# A minibinder against a putative tRNA methyltransferase

The starting design is a 90-residue minibinder that rests its first and fourth helices mainly against surface loops of its target, a putative tRNA (cytidine(34)-2'-O)-methyltransferase from a Cloacimonadota bacterium.

Target: MEKIQIALIEPEIPGNTGSIARTCVATDTFLTIVGPIPFDISDKQVRRAGLDYWPHLRHEYLNSFEEFLKKYQNRRLILTSARLGENYSDFKFQKGDILLMGKETMGIEKGFLHSGKHPVVHLPMWGETRSLNLANASTVFLYEAYRQLGFGV

Starting design: EDEDEDEDEDEYWEEKEKKFKKEYKKQAKKFEKYLKKNPNIKEILKKLKKKAEGKFGDDYEELSPKERFLKFWARIKPFYYLYNKIFKNQ

This is the structural model for those sequences.
């Protein structure tokens, strides 16, 4: 059974991807990056956020969302949104789930979010912000999934 | 302090925009050769180039370099998507 996996769909800000990579190393989480993206691992801001951990990162790069969907057509995809879907703490994560994070400026494409094909989760926010930093949100989702399934799985 | 960090970050995003403008030109040149054998994508490519090279609104220069780059990237990303689909075998 596969472990929890996280996929970043067309991430735009290299520092966020670097920080998420660091979290993935710390939790032994497989990271999928889905392009096109405006940076690579040589990028100064990626290296600054996670340089020491890149050699330990299990990851892949896929050229398009279409390629991602084809490759993972038999896996459960857990979509994230700032506002839609279930409160993440009520959602039951499973081994082999793939957590999908959208781009910083727009999140996951709305047609896909509303397709009804995949569960959607969000982090509740009761303050004066509309969304959380991508890396911060990713860390909270991953640690909740691991809390439910067992740390170290 | 904060001003120094903002200026270093601003230079980063400005250099990134310059880099991606350069890369866009290289990819566009490669598409010109591809079009000779594959005219069926001509109209789509024309549309994507028009979007990528189009003018921004009046307030563009008042945005931070990071915000400018992200708007620029949104313009050229569909072009990069087509490029990846055709030239990277995926």
């Amino acid at each position: 059974m596969e472990k929890i996996q996280i996929a970043l769909i067309e991430p735009e800000i290299p520092g966020n991807t670097g920080s998420i990579a660091r979290t993935c190393v710390a939790t032994d989480t497989f990271l999928t990056i889905v392009g096109p993206i405006p940076f690579d691992i040589s990028d100064k801001q990626v290296r600054r956020a996670g340089l020491d951990y890149w050699p330990h990162l299990r990851h892949e790069y896929l050229n398009s969302f279409e390629e991602f969907l084809k490759k993972y057509q038999n896996r459960r995809l857990i979509l994230t949104s700032a506002r839609l879907g279930e409160n993440y703490s009520d959602f039951k994560f499973q081994k082999g789930d793939i957590l999908l994070m959208g781009k910083e400026t727009m999140g996951i494409e709305k047609g896909f979010l509303h397709s009804g094909k995949h569960p959607v989760v969000h982090l509740p926010m009761w303050g004066e912000t509309r969304s959380l930093n991508l890396a911060n949100a990713s860390t909270v989702f991953l640690y909740e999934a691991y809390r439910q399934l067992g740390f170290g799985v | 302090e904060d001003e120094d960090e903002d200026e270093d970050e601003d230079e980063y995003w400005e250099e990134k925009e310059k880099k991606f403008k350069k890369e866009y030109k290289k990819q566009a040149k490669k598409f010109e050769k591809y079009l000779k054998k594959n005219p069926n994508i001509k109209e789509i490519l024309k549309k994507l180039k028009k979007k990528a090279e189009g003018k921004f609104g009046d307030d563009y220069e008042e945005l931070s370099p990071k915000e400018r780059f992200l708007k620029f990237w949104a313009r050229i990303k569909p072009f990069y998507y087509l490029y990846n689909k055709i030239f990277k075998n995926q």

Binder residues Phe20, Phe69 and Trp73 gather around the target's nonpolar Pro36–Ile37–Pro38 stretch. Nearby, binder Tyr12 and Lys16 meet target Asp43, and binder Lys77 pairs with target Glu10. Below, residues belong to the binder unless marked as the target's.

All structures and outcomes here are computed rather than measured, and real binding may differ. Each step mutates the baseline, the best design so far.

## Helix 4 and its neighbours

Step 1. Tyr81 lies against target Pro36 and Ser64. What does p.Tyr81Arg do?

Result: Predicted affinity rises, and Arg81 joins the baseline. It still touches target Pro36 and adds a salt bridge to target Glu10, which probably outweighs repulsion from nearby target Lys103.

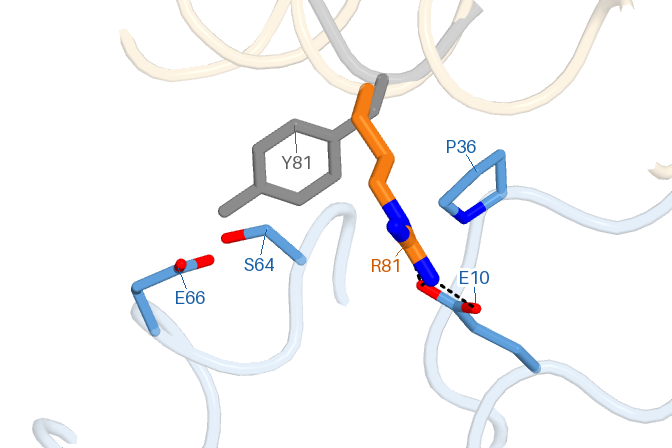
The p.Tyr81Arg site, with the old side chain gray, the new one orange, and target Glu10, Pro36 and Ser64 blue. In every panel, a dashed line is a polar contact in that particular model; the text goes by what most predictions agree on, which may be fewer bonds.

Step 2. Tyr12 contacts target Asp43 and Gln45, Trp13 touches target Ile13 and Pro14, and Lys77 now pairs with target Glu10 and Glu12. What follows from p.Tyr12Phe + p.Trp13Pro + p.Lys77Glu?

Result: Predicted affinity falls sharply, and the binder cannot be placed reliably. Proline may disrupt helix 1 and glutamate may repel the target's acids, but the individual effects are inseparable.

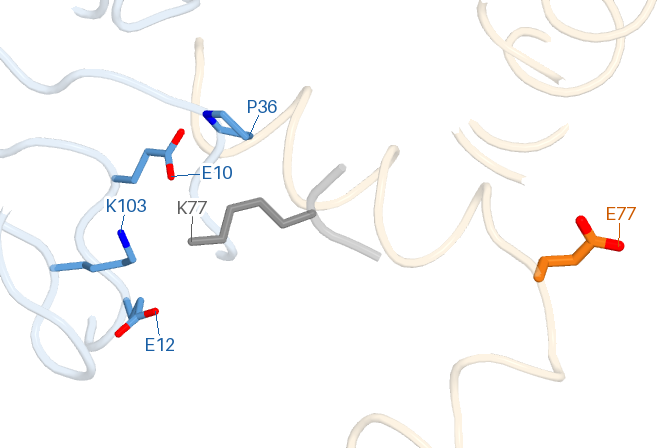
The p.Lys77Glu site, laid onto the earlier pose, with target Glu10, Glu12 and Lys103.

Step 3. Phe69 touches target Pro38, Trp73 covers target Pro36 through Pro38, and Asn89 hydrogen-bonds to target Ser64. How does p.Phe69Met + p.Trp73Val + p.Asn89Ser fare?

Result: Predicted affinity is far lower, with no dependable binding arrangement. Stripping aromatic rings from the target's prolines is a plausible cause, though no mutation is isolated.

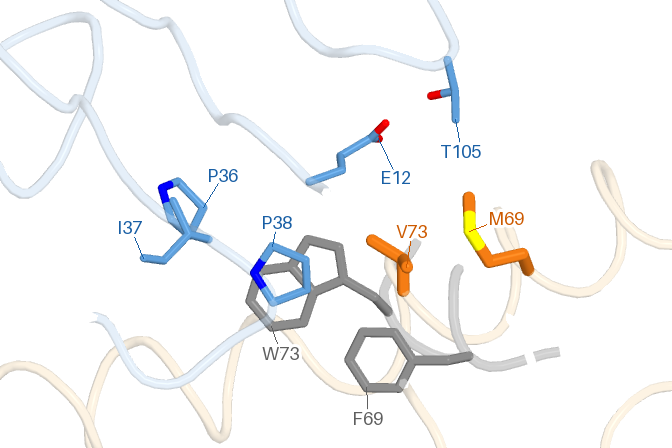
The p.Phe69Met + p.Trp73Val sites with target Pro36, Ile37 and Pro38.

Step 4. Lys88, in the tail after helix 4, rests on target Asn63 and hydrogen-bonds to it through the binder backbone. What about p.Lys88Leu?

Result: Predicted affinity is about the same, so the baseline stands. Leucine keeps the packing without the hydrogen bond, suggesting that bond contributes little.

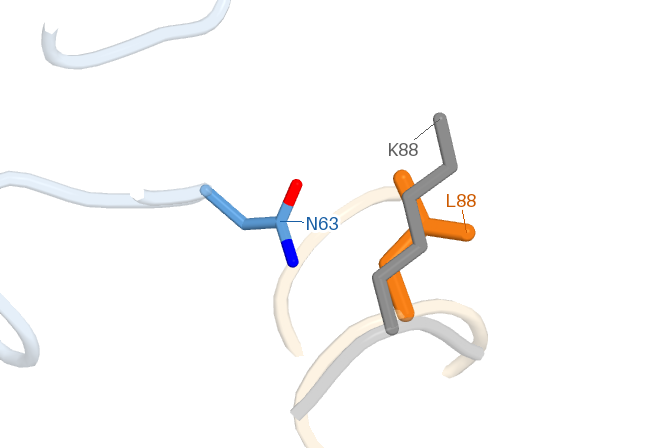
The p.Lys88Leu site beside target Asn63.

## Around the target's Pro38 and Glu10–Ile13 loop

Step 5. In helix 1, Glu9 grazes target Gln45 and Phe20 leans on target Pro38. What comes of p.Glu9Tyr + p.Phe20Leu?

Result: Predicted affinity hardly moves, and neither is kept. Tyr9 remains peripheral, while Leu20 only brushes target Pro38. A smaller hydrophobic residue seems tolerable at position 20.

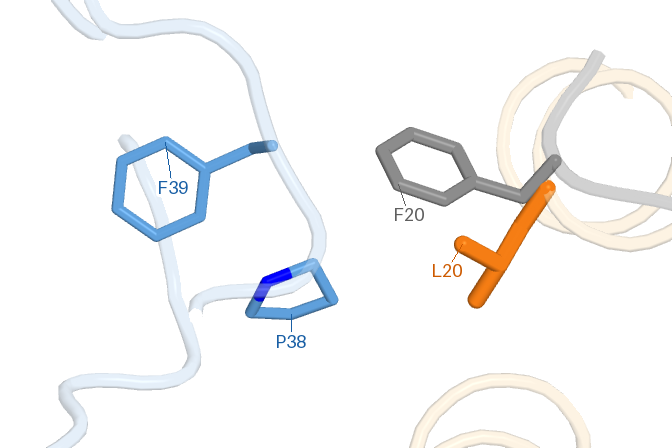
The p.Phe20Leu site with target Pro38 and Phe39.

Step 6. Leu70, in helix 4, sits against target Ile13. What is the effect of p.Leu70Asn?

Result: The mutation is predicted to destabilize the complex greatly. Asn70 finds no lasting partner on the target. A polar amide probably suits this hydrophobic spot poorly, and asparagine also favors helices less than leucine does.

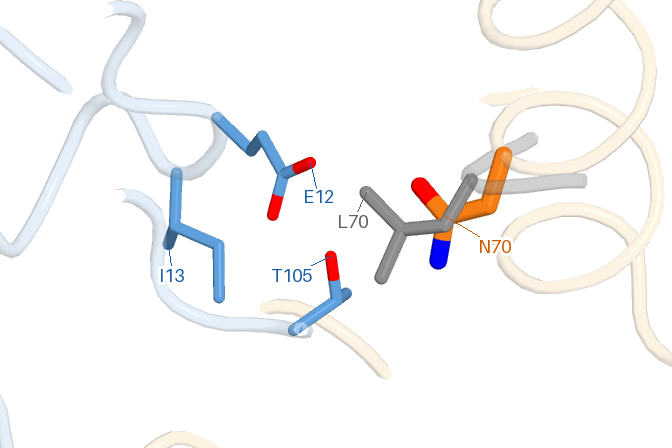
The p.Leu70Asn site with target Glu12, Ile13 and Thr105.

Step 7. Glu23 in helix 1 and Glu43 in helix 2 lack consistent target contacts, while Lys77 bridges target Glu10 and Glu12. What does p.Glu23Arg + p.Glu43Asp + p.Lys77Arg do?

Result: Predicted affinity is higher, and all three enter the baseline. Arg77 pairs with target Glu12 and lies along target Lys103 despite their like charges, while Arg81 gains a salt bridge to target Glu109. This rearrangement may explain the gain, but the two mutations that remain out of contact could contribute.

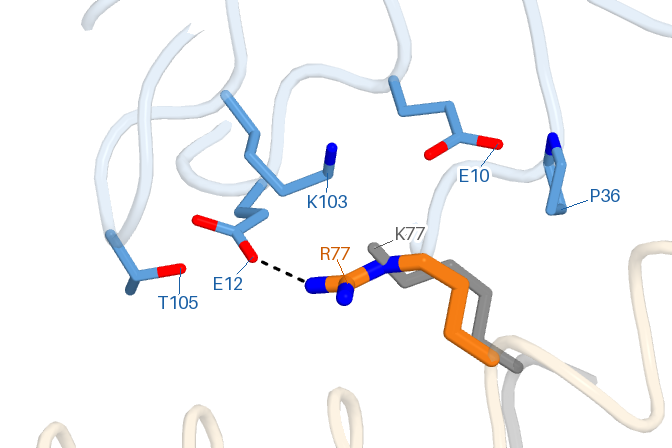
The p.Lys77Arg site with target Glu10, Glu12 and Lys103.

## Helix 1 and target Asp43

Step 8. Tyr12 hydrogen-bonds to target Asp43 and nestles against both it and target Gln45. How does p.Tyr12Asp fare?

Result: Predicted affinity falls steeply. Asp12 has no stable hold on the target, and the binder shifts. Loss of the tyrosine contacts and repulsion from target Asp43 are both likely causes.

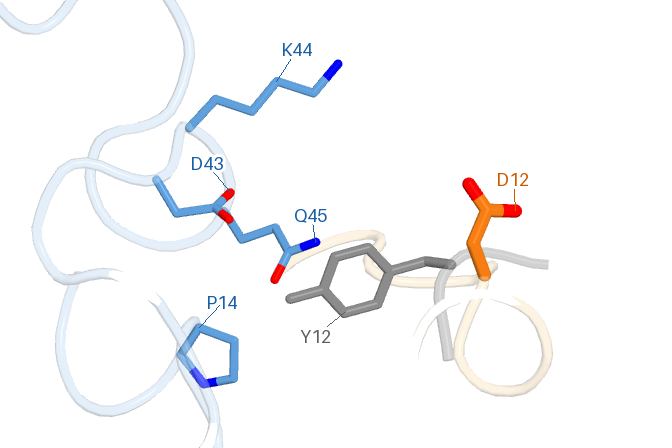
The p.Tyr12Asp site with target Asp43 and Gln45.

Step 9. The baseline still has Tyr12 bonded to target Asp43. What happens with p.Tyr12Phe, which differs only by the hydroxyl?

Result: Predicted affinity is much lower. Phe12 touches target Pro14 and Gln45 but leaves target Asp43. The ring alone appears insufficient, pointing to the hydroxyl's hydrogen bond as important.

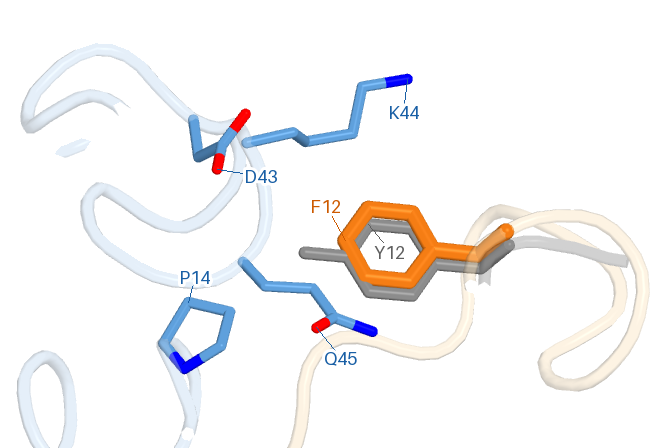
The p.Tyr12Phe site with target Pro14, Asp43 and Gln45.

Step 10. Glu11 has no regular target partner, Phe20 rests on target Pro38, and Asn89 now skims target Asn63. What follows from p.Glu11Lys + p.Phe20Asn + p.Asn89Asp?

Result: Together they are predicted to destabilize the complex severely. The binder moves, and none of the new residues keeps a target contact. Since leucine seemed tolerable at position 20, polarity there is a reasonable suspect, though unproven.

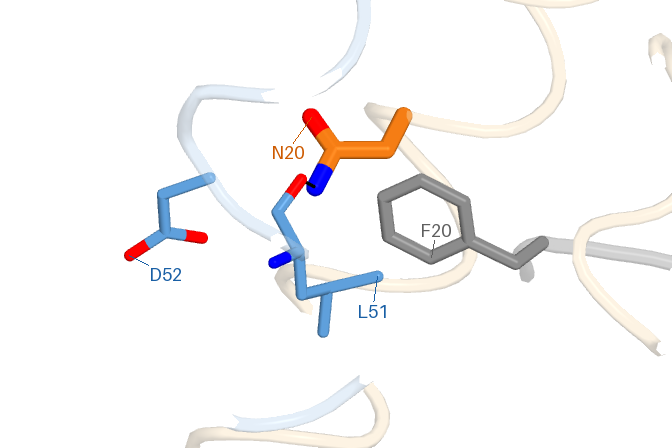
The p.Phe20Asn site, with the old binder laid onto the new pose, and target Leu51 and Asp52.

Step 11. Lys16 forms a salt bridge with target Asp43 and a hydrogen bond to the backbone of target Pro38; Lys88 contacts target Asn63. What about p.Lys16Leu + p.Lys88Leu?

Result: Predicted affinity holds roughly level, and the baseline stays. Leu16 gives up both polar links and just reaches target Pro38, while Leu88 rests on target Asn63. Such links may gain little over interactions with water.

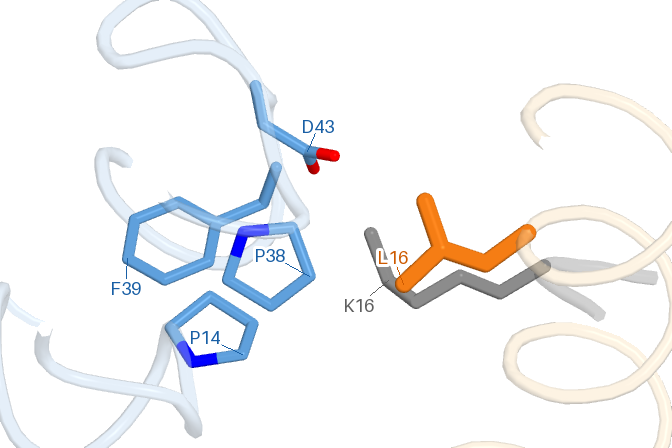
The p.Lys16Leu site with target Pro38 and Asp43.

## Both helices along the proline stretch

Step 12. Glu9 grazes target Gln45, Arg81 pairs with target Glu10 and Glu109, and Gln90 has no settled contact. What does p.Glu9Lys + p.Arg81Phe + p.Gln90Tyr do?

Result: Predicted affinity falls a long way. Phe81 touches target Pro36 and Ser64, Tyr90 reaches target Ile41 and Tyr61, and Lys9 is disengaged. The new packing apparently cannot offset the losses, which include Arg81's salt bridges and Tyr12's hydrogen bond.

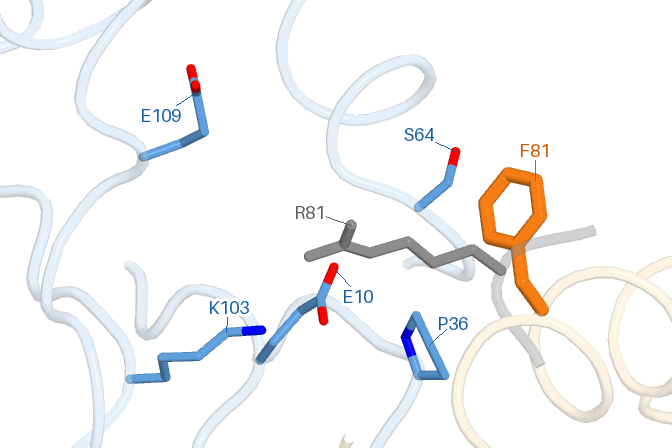
The p.Arg81Phe site with target Glu10, Pro36 and Glu109.

Step 13. Phe69 lies against target Pro38. What comes of p.Phe69Trp?

Result: Predicted affinity is essentially unchanged, and Phe69 stays. Tryptophan covers the same proline, although Leu70 loses touch with target Ile13. Either ring seems to serve.

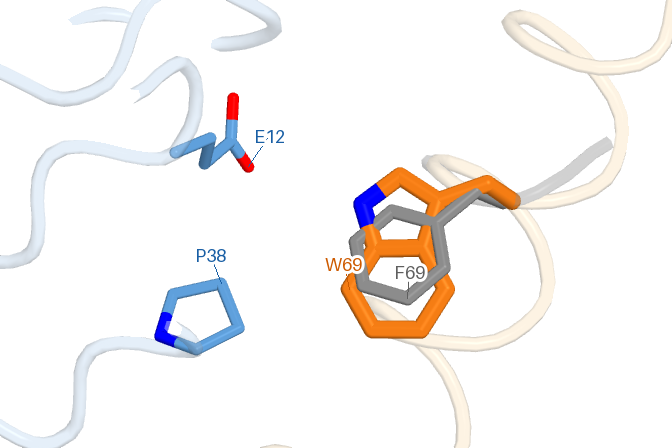
The p.Phe69Trp site with target Glu12 and Pro38.

Step 14. Lys16 still links target Asp43 and the backbone of target Pro38. How does p.Lys16Leu fare alone?

Result: Little changes in predicted affinity, and leucine is not adopted. It only brushes those residues, while Lys19 gains a salt bridge to target Asp40 that may compensate.

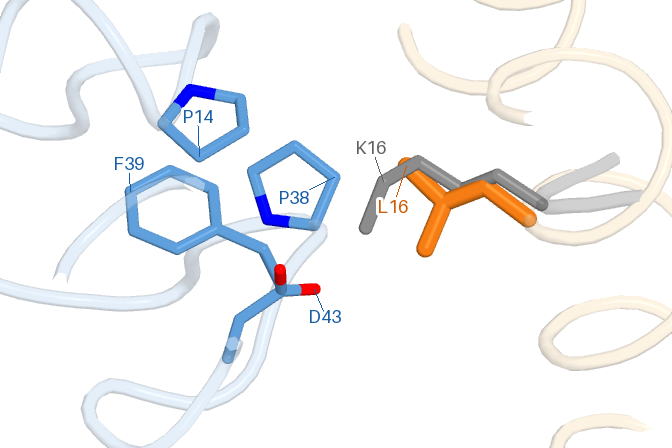
The p.Lys16Leu site with target Pro14, Pro38 and Asp43.

Step 15. Trp73 spans target Pro36 through Pro38, and Arg81 bridges target Glu10 and Glu109. What is the effect of p.Trp73Phe + p.Arg81Asn?

Result: Predicted affinity is far lower. Phe73 touches the same residues, whereas Asn81 retains only target Pro36. The missing salt bridges offer one explanation, and the smaller ring could also matter.

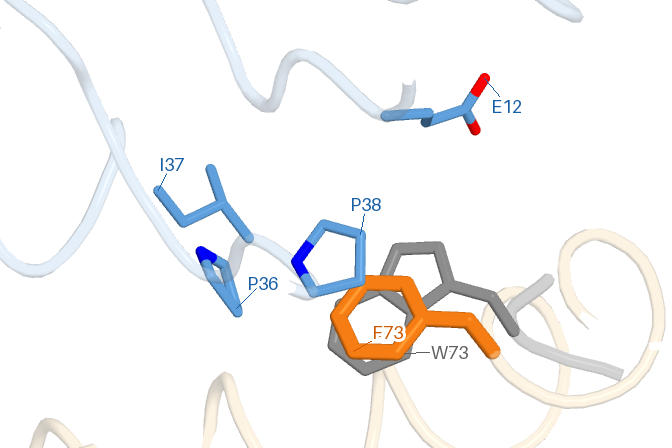
The p.Trp73Phe site with target Pro36, Ile37 and Pro38.

Step 16. Tyr12 meets target Asp43 and Gln45, and Phe69 meets target Pro38. What happens with p.Tyr12Asp + p.Phe69Trp?

Result: Predicted affinity falls. The binder shifts, with Asp12 scarcely reaching target Gln45 and Trp69 remaining on target Pro38. Steps 8 and 13 implicate the aspartate, but the contacts do not clearly explain why this loss is milder than in step 8.

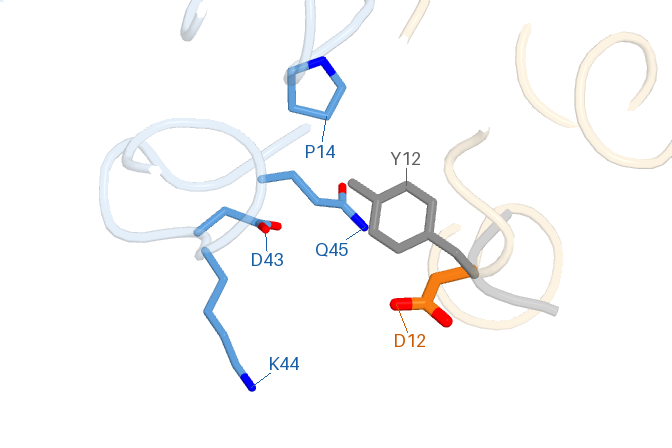
The p.Tyr12Asp site with target Asp43, Lys44 and Gln45.

## The tail and adjoining helix 4

Step 17. Lys88 packs against and hydrogen-bonds to target Asn63, which Asn89 only skims. What does p.Lys88Leu + p.Asn89Pro do?

Result: The pair is predicted to stabilize the complex and joins the baseline. Leu88 rests on target Asn63, the Pro89 backbone hydrogen-bonds to that residue, and Gln90 gains a hydrogen bond to target Ser64. Because Leu88 was neutral earlier, proline probably helps by restricting the tail's shape, perhaps together with leucine.

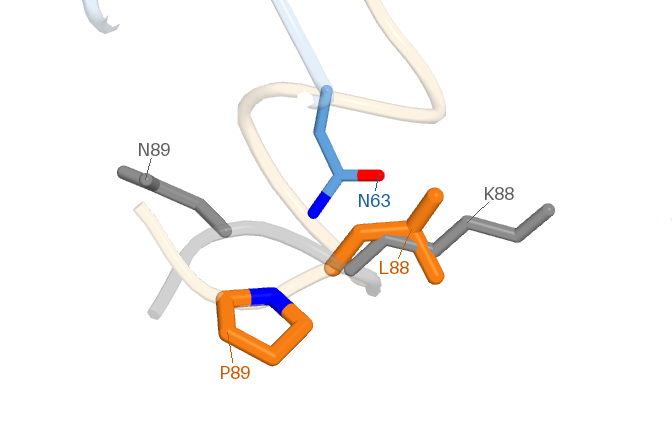
The p.Lys88Leu + p.Asn89Pro sites beside target Asn63.

Step 18. Tyr80, in helix 4, leans on target Pro36. What about p.Tyr80Phe?

Result: Predicted affinity stays much the same, and Tyr80 remains. Phenylalanine preserves the proline contact, so this hydroxyl, unlike that of Tyr12, appears dispensable.

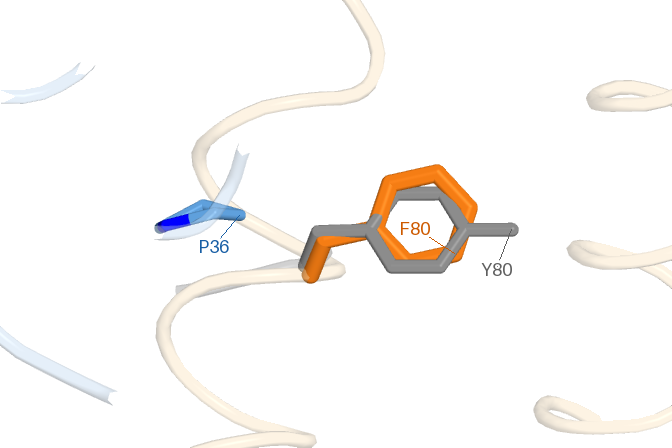
The p.Tyr80Phe site beside target Pro36.

## The whole interface

The best design comes from step 17 and carries p.Glu23Arg + p.Glu43Asp + p.Lys77Arg + p.Tyr81Arg + p.Lys88Leu + p.Asn89Pro. Its predicted affinity is far higher than the starting design's, and its interface is modelled with confidence.

Final design: EDEDEDEDEDEYWEEKEKKFKKRYKKQAKKFEKYLKKNPNIKDILKKLKKKAEGKFGDDYEELSPKERFLKFWARIRPFYRLYNKIFLPQ

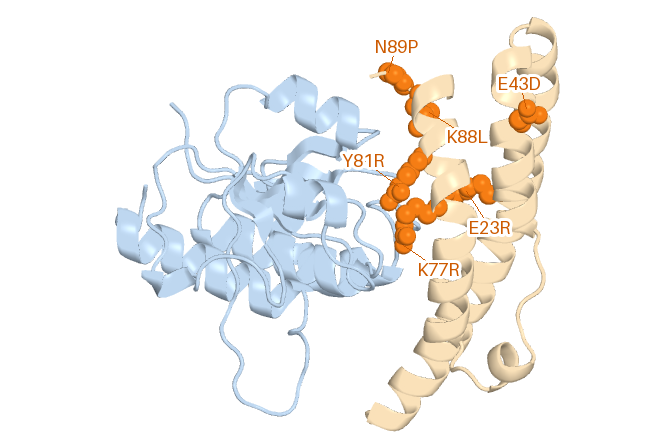
The final complex, with the target pale blue, the binder pale orange, and side chains that differ from the start as orange spheres.

The predictions favor a hydrophobic centre over target Pro36 through Pro38, built from Trp73, aromatic rings at positions 69 and 80, and a nonpolar residue at 20, with Leu70 alongside on target Ile13. Around that centre, they favor tyrosine at 12 for its hydrogen bond to target Asp43, and positive side chains at 77 and 81, arginines in the best design, facing target Glu10, Glu12 and Glu109. A Leu88–Pro89 tail suits target Asn63 and Ser64, while position 16 accepts lysine or leucine.

The clearest changes to avoid are removing the Tyr12 hydroxyl, placing aspartate at 12, and putting asparagine at 70. Combined mutations also argue, less decisively, against shrinking Trp73, making position 20 polar, putting proline in helix 1, or giving up positive charge at 77 or 81.